# Designing a nanobody against a RelE/ParE family toxin

An arginine sits on a strand near the start of this target, with a glutamate and a leucine close by in the sequence. The protein is a RelE/ParE family toxin from a type II toxin-antitoxin system of Actinomycetes.

Target sequence: MSCEVRLTSAAVRDIERISPRYIDAVLTFIYGPLAENPRRVGKELRREFAGLHSARRGDYRVLYEIRDSEPPEVLVHRIDHRAHVYRPR

Starting nanobody: EVQLLESGGGEVQPGGSLRLSCAASGFDISEDIISWYRQAPGKQREWVSIIMGSGTKAYAESVKGRFTISRDNAKNTLYLQMSSLRAEDTAVYYCARDSLDDGILRPRSPDYWGQGTLVTVKP

Modelled complex:
């Protein structure tokens, strides 16, 4: 079942910092596969982040919340990029 | 009062082109997140394309390379240029201003949707 996508103000600011090379792929993922099946494309987080989910698109992670409203919604909280030169520890 | 009015729909043969318009009033489209959605008969509404205040654009996989979103800030109007149309593109097309949602920390603005414009691509 497809969800409606909602963005926080923080997520919009994160999107504006995504490299132009990758922005299309990240947004297409959020409004396509993530919205279509948010439980399949990501993982529920634990402990202090319980209730939130994380999914990856390339080197970007999308942090989101699933709302069981009608229609169901996905609230995108943050989108971040890993530094790509090294993987510490 | 925020209003969105779509136009430009119609009948077209496969491979044809149409340009949809979405005239906005009550806000400046240059500063907001505006999207195109579509709904075919008997199907759920699906996202087609988005343009953000920064000018950043994105497209659903099913329309990439065939559809182009743009806006004319002087006319406060959003456009969707559709080409290489297929029967699967038959739908009512809507423009929408997405509201932000900061959860329980801020009141959420209402979403605004247009009335829709029908695009029919003959089989």
């Amino acid at each position: 079942m497809s969800c409606e996508v909602r963005l926080t103000s923080a997520a919009v600011r994160d999107i504006e910092r995504i490299s132009p090379r990758y922005i299309d792929a990240v947004l297409t993922f959020i409004y396509g596969p993530l919205a279509e099946n948010p439980r399949r494309v990501g993982k529920e987080l634990r402990r202090e982040f319980a209730g939130l989910h994380s999914a990856r698109r390339g080197d970007y992670r999308v942090l989101y919340e699933i709302r069981d409203s009608e229609p169901p919604e996905v609230l995108v909280h943050r989108i971040d990029h890993r530094a790509h030169v090294y993987r510490p520890r | 009062e925020v209003q969105l009015l779509e136009s430009g729909g119609g009948e077209v043969q496969p491979g044809g082109s149409l340009r949809l318009s979405c005239a906005a009033s009550g806000f400046d489209i240059s500063e907001d997140i505006i999207s195109w959605y579509r709904q075919a008969p008997g199907k759920q509404r699906e996202w087609v394309s988005i343009i953000m205040g920064s000018g950043t654009k994105a497209y659903a996989e099913s329309v990439k390379g065939r559809f182009t979103i743009s806006r004319d800030n002087a006319k406060n109007t959003l456009y969707l240029q559709m080409s290489s149309l297929r029967a699967e593109d038959t739908a009512v097309y809507y423009c929408a201003r997405d509201s932000l949602d900061d959860g329980i920390l801020r009141p959420r603005s209402p979403d605004y949707w247009g009335q829709g414009t029908l695009v029919t691509v003959k089989p």

All structures and outcomes here are computed rather than measured, with each effect judged by scoring a predicted interface. Residues are numbered sequentially along each chain, not by an antibody scheme. The starting nanobody has no reliable placement on the toxin.

## L100G, D101G and R108V

What happens when the binder's CDR3 trades three side chains, none with an established contact, for two glycines and a valine?

Predicted affinity is lower than for the start. Glycines may loosen the loop, but there is no dependable pose to confirm this.

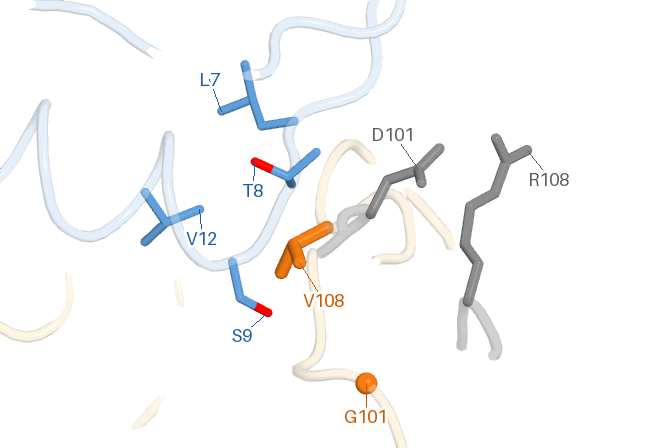
Binder R108V and D101G are shown with target L7, T8, S9 and V12, with old side chains gray, new ones orange and target residues blue. Only one of the repeated predictions is pictured each time, with dashes for its possible hydrogen bonds; the text goes by what most predictions agree on, which may be fewer bonds.

## G103T and R108K

Does CDR3 gain from replacing a glycine with threonine and an arginine with lysine, at positions whose partners are unknown?

This mutant is inferior to the start by the score, and its placement is uncertain. Keeping the positive charge is not enough in this pairing.

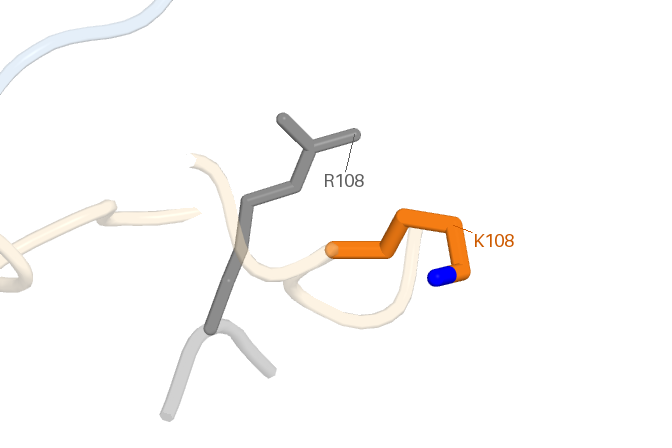
Binder R108K is shown with no target residue near enough to draw.

## I50M and D102A

How does a flexible methionine in CDR2 fare alongside the removal of a CDR3 charge, when neither original residue has a defined contact?

The pair is predicted to be deleterious. No trustworthy complex emerges to explain why.

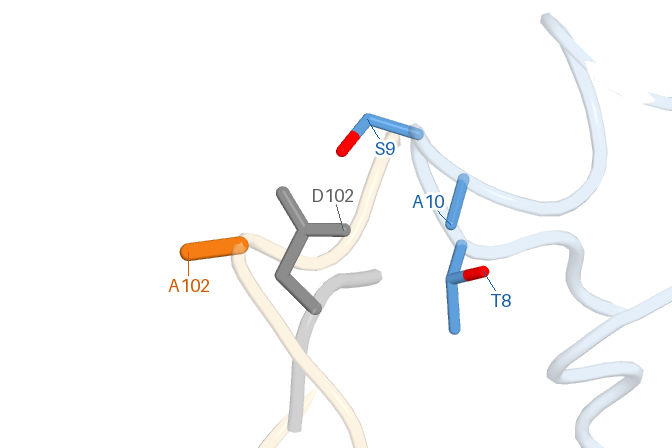
Binder D102A appears with target T8, S9 and A10.

## T56W, A58Y and R108Q

What if two small CDR2 residues with no assigned partners become aromatic, while CDR3 loses a positive charge?

The score favors the starting design. Rings offer more surface to bury, yet this binder still finds no clear position.

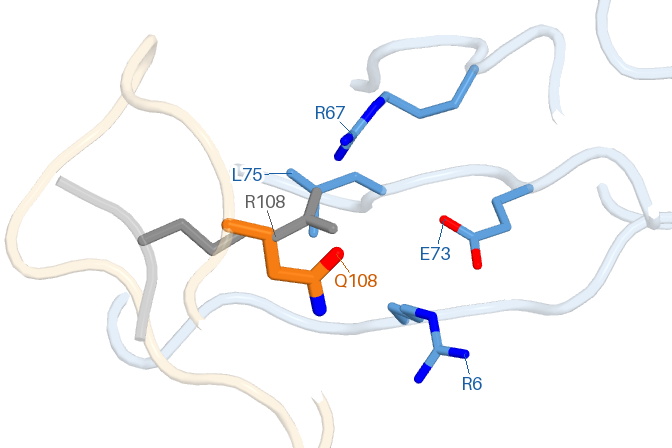
Binder R108Q is drawn with target R6, R67, E73 and L75.

## A58R and D111Q

Would a more positive binder do better, with an arginine added to CDR2 and an aspartate removed from CDR3, both in undetermined surroundings?

Predicted affinity is lower. The arrangement stays unresolved, so no particular charge pairing can be blamed.

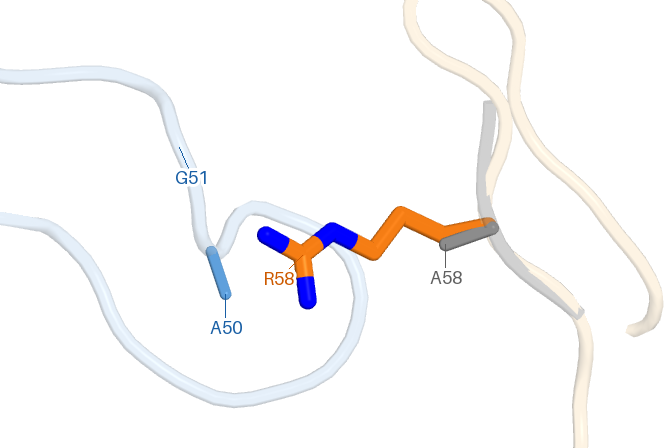
Binder A58R appears beside target A50 and G51.

## Y59T and D98Y

What follows from removing a tyrosine in CDR2 and introducing one in CDR3, where contacts are so far undefined?

The substitutions are predicted to be deleterious. Without a credible pose, their separate effects cannot be traced.

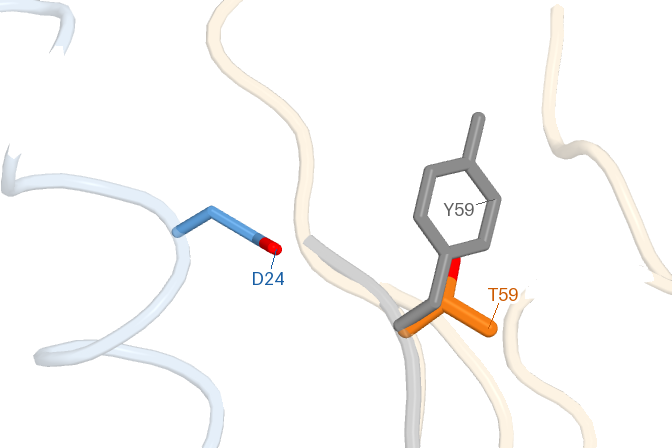
Binder Y59T is shown with target D24.

## S99Y and R108Y

Can two tyrosines serve CDR3 better than a serine and an arginine with no known partners?

By the score, the mutant is inferior. Tyrosine can both pack and hydrogen-bond, but no reliable interface forms here.

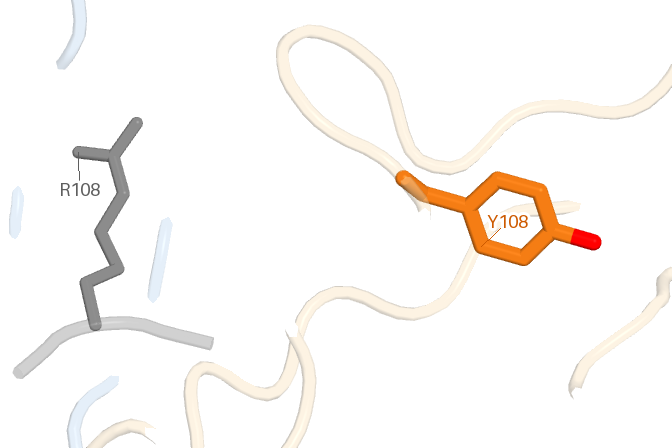
Binder R108Y is drawn with no target residue in range.

## M52W and R108Q

How does the binder respond when a CDR2 methionine grows to tryptophan and the CDR3 arginine becomes neutral, with neither yet located against the target?

It has lower predicted affinity than the start. The modelled complex is too uncertain to supply a reason.

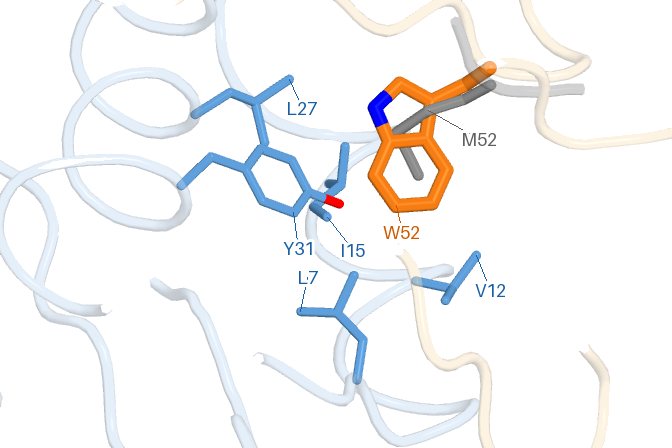
Binder M52W appears among target L7, V12, I15, L27 and Y31.

## T56S, A58S and G103P

Do two serines in CDR2 and a stiffening proline in CDR3 improve on residues whose contacts are unresolved?

Together they are predicted to be deleterious. Proline might restrict the loop unfavorably, though the pose remains too doubtful to tell.

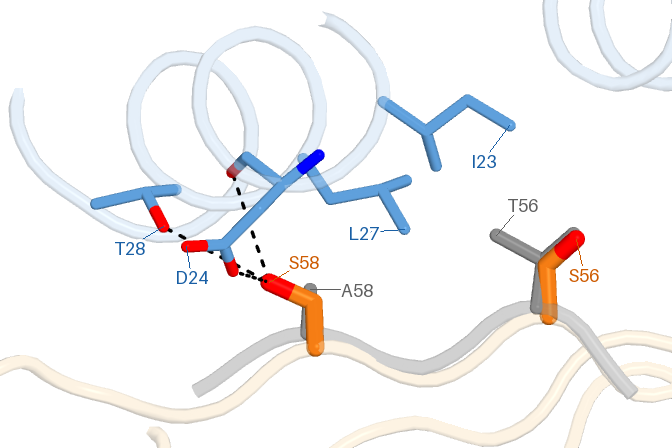
Binder A58S and T56S are shown with target I23, D24, L27 and T28.

## S99N and R108V

What comes of placing an amide and a short branched side chain at two CDR3 positions that lack established contacts?

The result is inferior by the score, with no settled geometry to interpret.

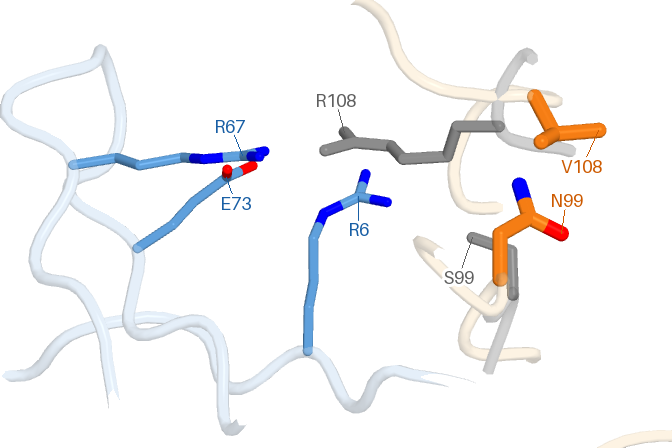
Binder R108V and S99N appear with target R6, R67 and E73.

## T56I and R108V

Is it useful to make one residue in CDR2 and one in CDR3 hydrophobic, when neither has an identified partner?

Predicted affinity is lower, and the binding mode stays unclear. The start remains the best design so far.

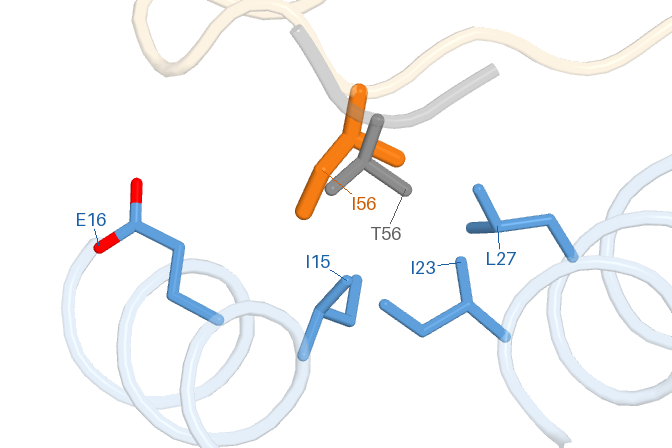
Binder T56I is drawn with target I15, E16, I23 and L27.

## M52F and L105D

What if the CDR2 methionine becomes phenylalanine and a CDR3 leucine becomes aspartate, again with no earlier contacts to go on?

This mutant is superior by the score, and both substitutions are carried forward. The binder now has a credible pose, in which its F52 rests against target L7, I15 and L27. Binder D105 makes no lasting contact with the toxin.

A rigid, nonpolar ring plausibly suits this aliphatic patch. Tryptophan at the same position did not help, perhaps because of its size or the accompanying R108Q. L105D could also act through loop shape, so neither substitution earns sole credit.

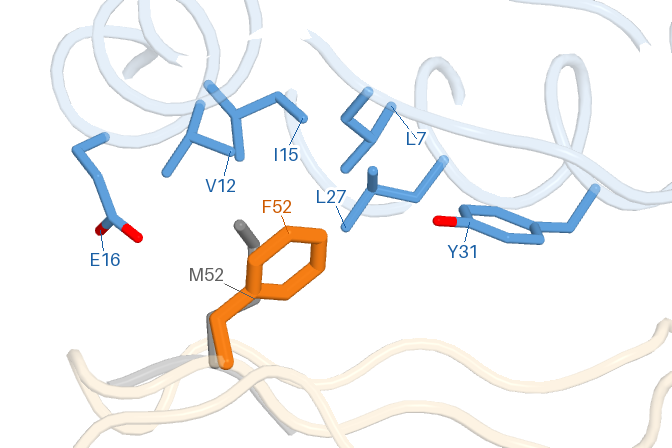
Binder M52F is shown with target L7, V12, I15, E16, L27 and Y31.

## I34M, A58G and P107V

Binder A58 in CDR2 lies against target L27, while I34 in CDR1 and P107 in CDR3 have no consistent target partners. What does changing all three do?

Predicted affinity is higher, making this the best design so far. Binder G58 only grazes target D24 and L27, and M34 and V107 still make no stable contact.

The neighbors shift, however. Binder framework residue W47 now packs against target L27, and the backbone of binder Y59 hydrogen-bonds to target D24. Binder F52 gains target V12 while losing L7 and L27, and binder I50 loses its packing against target Y31. Removing a methyl group may let CDR2 settle differently against the target helix, although the other two substitutions could contribute indirectly.

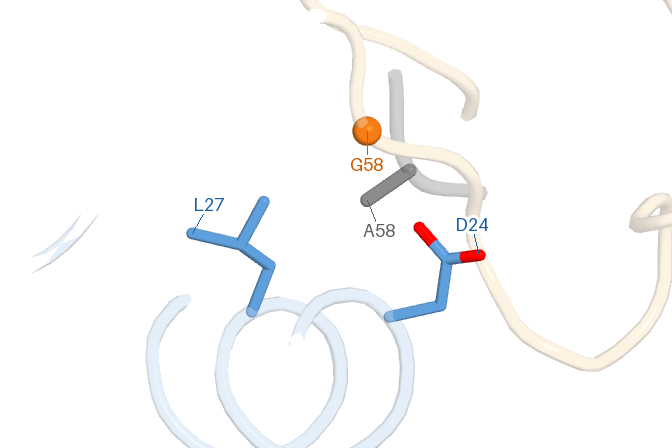
Binder A58G appears with target D24 and L27.

## R106P and R108I

Neither of these CDR3 arginines touches the target consistently. Can proline and isoleucine take their places?

The pair is predicted to be strongly deleterious and is not kept. The binder no longer has a dependable pose. Lost direct contacts do not explain this, but proline may distort the loop, or removing two positive charges may upset an aspartate-rich CDR3.

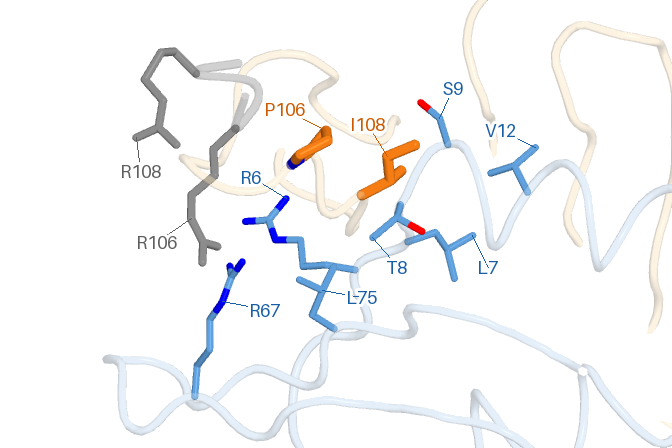
Binder R108I and R106P are shown with target residues including R6, L7, R67 and L75.

## I50V and D111Y

Binder I50 in CDR2 brushes target L27 and Y31. In CDR3, D111 forms a salt bridge with target R6 but also lies near the negatively charged target E4. How do valine and tyrosine compare?

The substitutions are predicted to be beneficial, and both are retained. Binder V50 keeps the same light contacts, while Y111 lies against target E4 and R6. Binder D98 now forms a salt bridge with target R6, and binder I33 and F52 both gain packing against target L7.

Tyrosine probably relieves repulsion from the glutamate and offers a broad surface to both target side chains, while the arginine finds another acidic partner. The valine's share of the gain is not isolated.

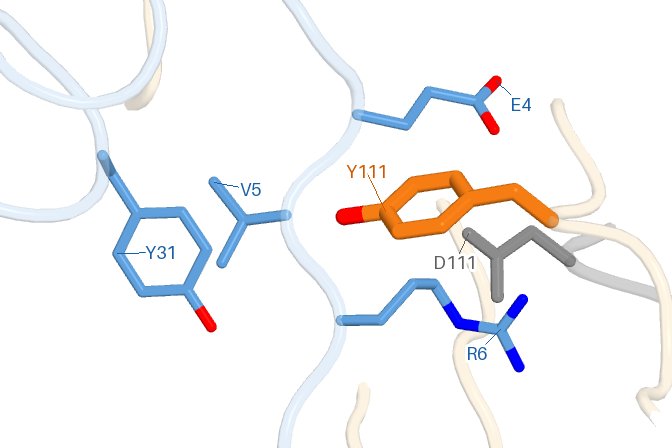
Binder D111Y is drawn with target E4, V5, R6 and Y31.

## F52I and D101F

Binder F52 covers target L7, V12 and I15. Binder D101 shares a backbone hydrogen bond with target L7, forms a salt bridge with R67, touches L75 and sits near the like-charged E73. What happens with isoleucine and phenylalanine in their places?

Predicted affinity is much lower, so the mutant is set aside. Binder I52 reaches only target I15. Binder F101 keeps the backbone bond to target L7 and the contact with L75, and adds a backbone bond to S9, but the salt bridge is gone.

Elsewhere, binder W47 loses its packing against target L27, as does binder T56 against target E16. Binder V50 gains packing with target Y31, the backbone of binder S54 bonds to target E16, and that of binder Y59 switches from target D24 to T28. These new contacts apparently cannot offset poorer coverage of the hydrophobic patch and the lost charge pair, though either substitution could dominate.

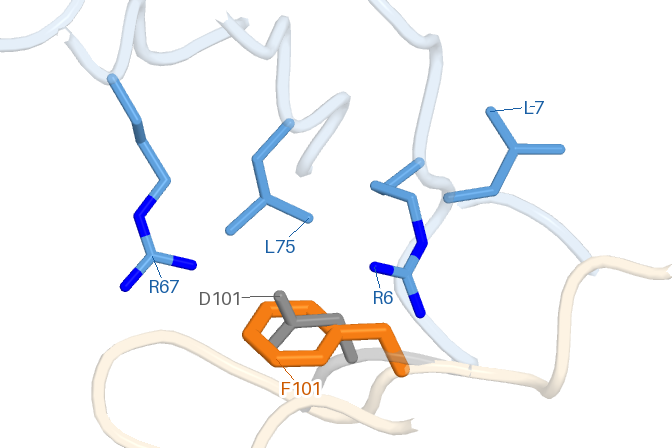
Binder D101F appears with target R6, L7, R67 and L75.

## G58Y and Y111K

Binder G58 lightly touches target D24 and L27, and binder Y111 rests on target E4 and R6. What is the effect of a ring at the first position and a lysine at the second?

This mutant is far inferior by the score and is dropped. Its placement is unreliable, so any explanation is tentative. Tyrosine may crowd the target helix, and lysine, although complementary to target E4, could be repelled by target R6.

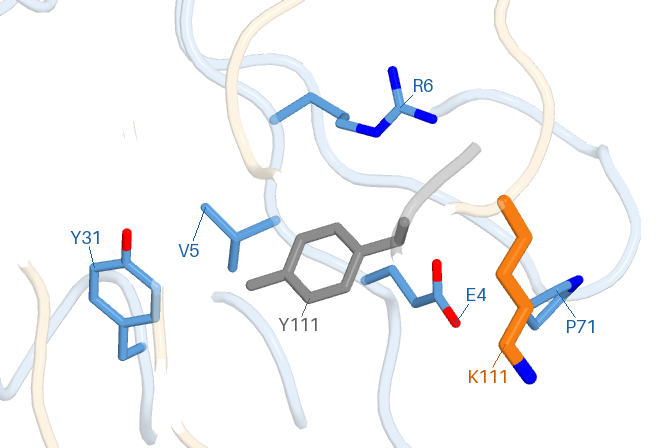
Binder Y111K is shown with target E4, V5, R6, Y31 and P71.

## The design with I34M, I50V, M52F, A58G, L105D, P107V and D111Y

The best design overall is far superior to the start by the score, and its interface is predicted with confidence.

Final sequence: EVQLLESGGGEVQPGGSLRLSCAASGFDISEDIMSWYRQAPGKQREWVSVIFGSGTKGYAESVKGRFTISRDNAKNTLYLQMSSLRAEDTAVYYCARDSLDDGIDRVRSPYYWGQGTLVTVKP

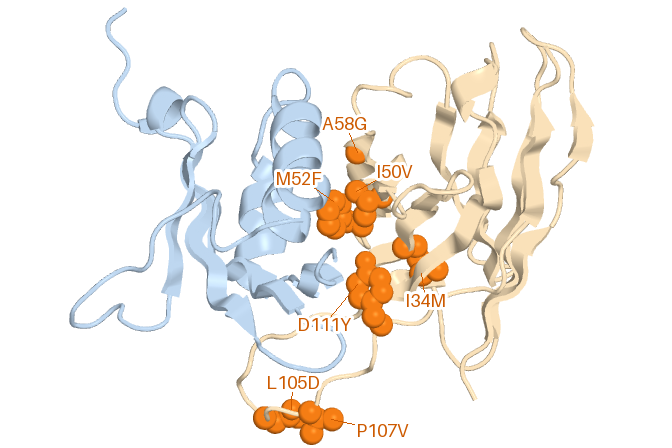
The whole complex shows the target in pale blue and the binder in pale orange, with side chains that differ from the start as orange spheres.

## What this target wants from a binder

The predictions favor nonpolar cover over target L7, V12 and I15, supplied by binder F52 with help from I33 and L100. Nearby, binder W47 lies across target L27, T28 and Y31, while the Y59 backbone and K64 side chain engage target D24. Glycine is favored at binder position 58, as mutants carrying serine, arginine or tyrosine there all fare worse.

Along the target strand, the modelled interface pairs binder D98 with target R6 and lays the neutral ring of binder Y111 over E4 and R6. Binder D101 joins the backbone of target L7 and pairs with R67, and binder D102 hydrogen-bonds to target S9. Binder R108 forms a salt bridge with target E73 despite lying near R6 and R67, and every mutant that replaces it is inferior by the score.

Because substitutions always come in groups, these preferences are inferences. The predictions favor keeping binder F52, R108 and the aspartates at 98, 101 and 102, while avoiding bulk at position 58 and a charge of either sign at position 111.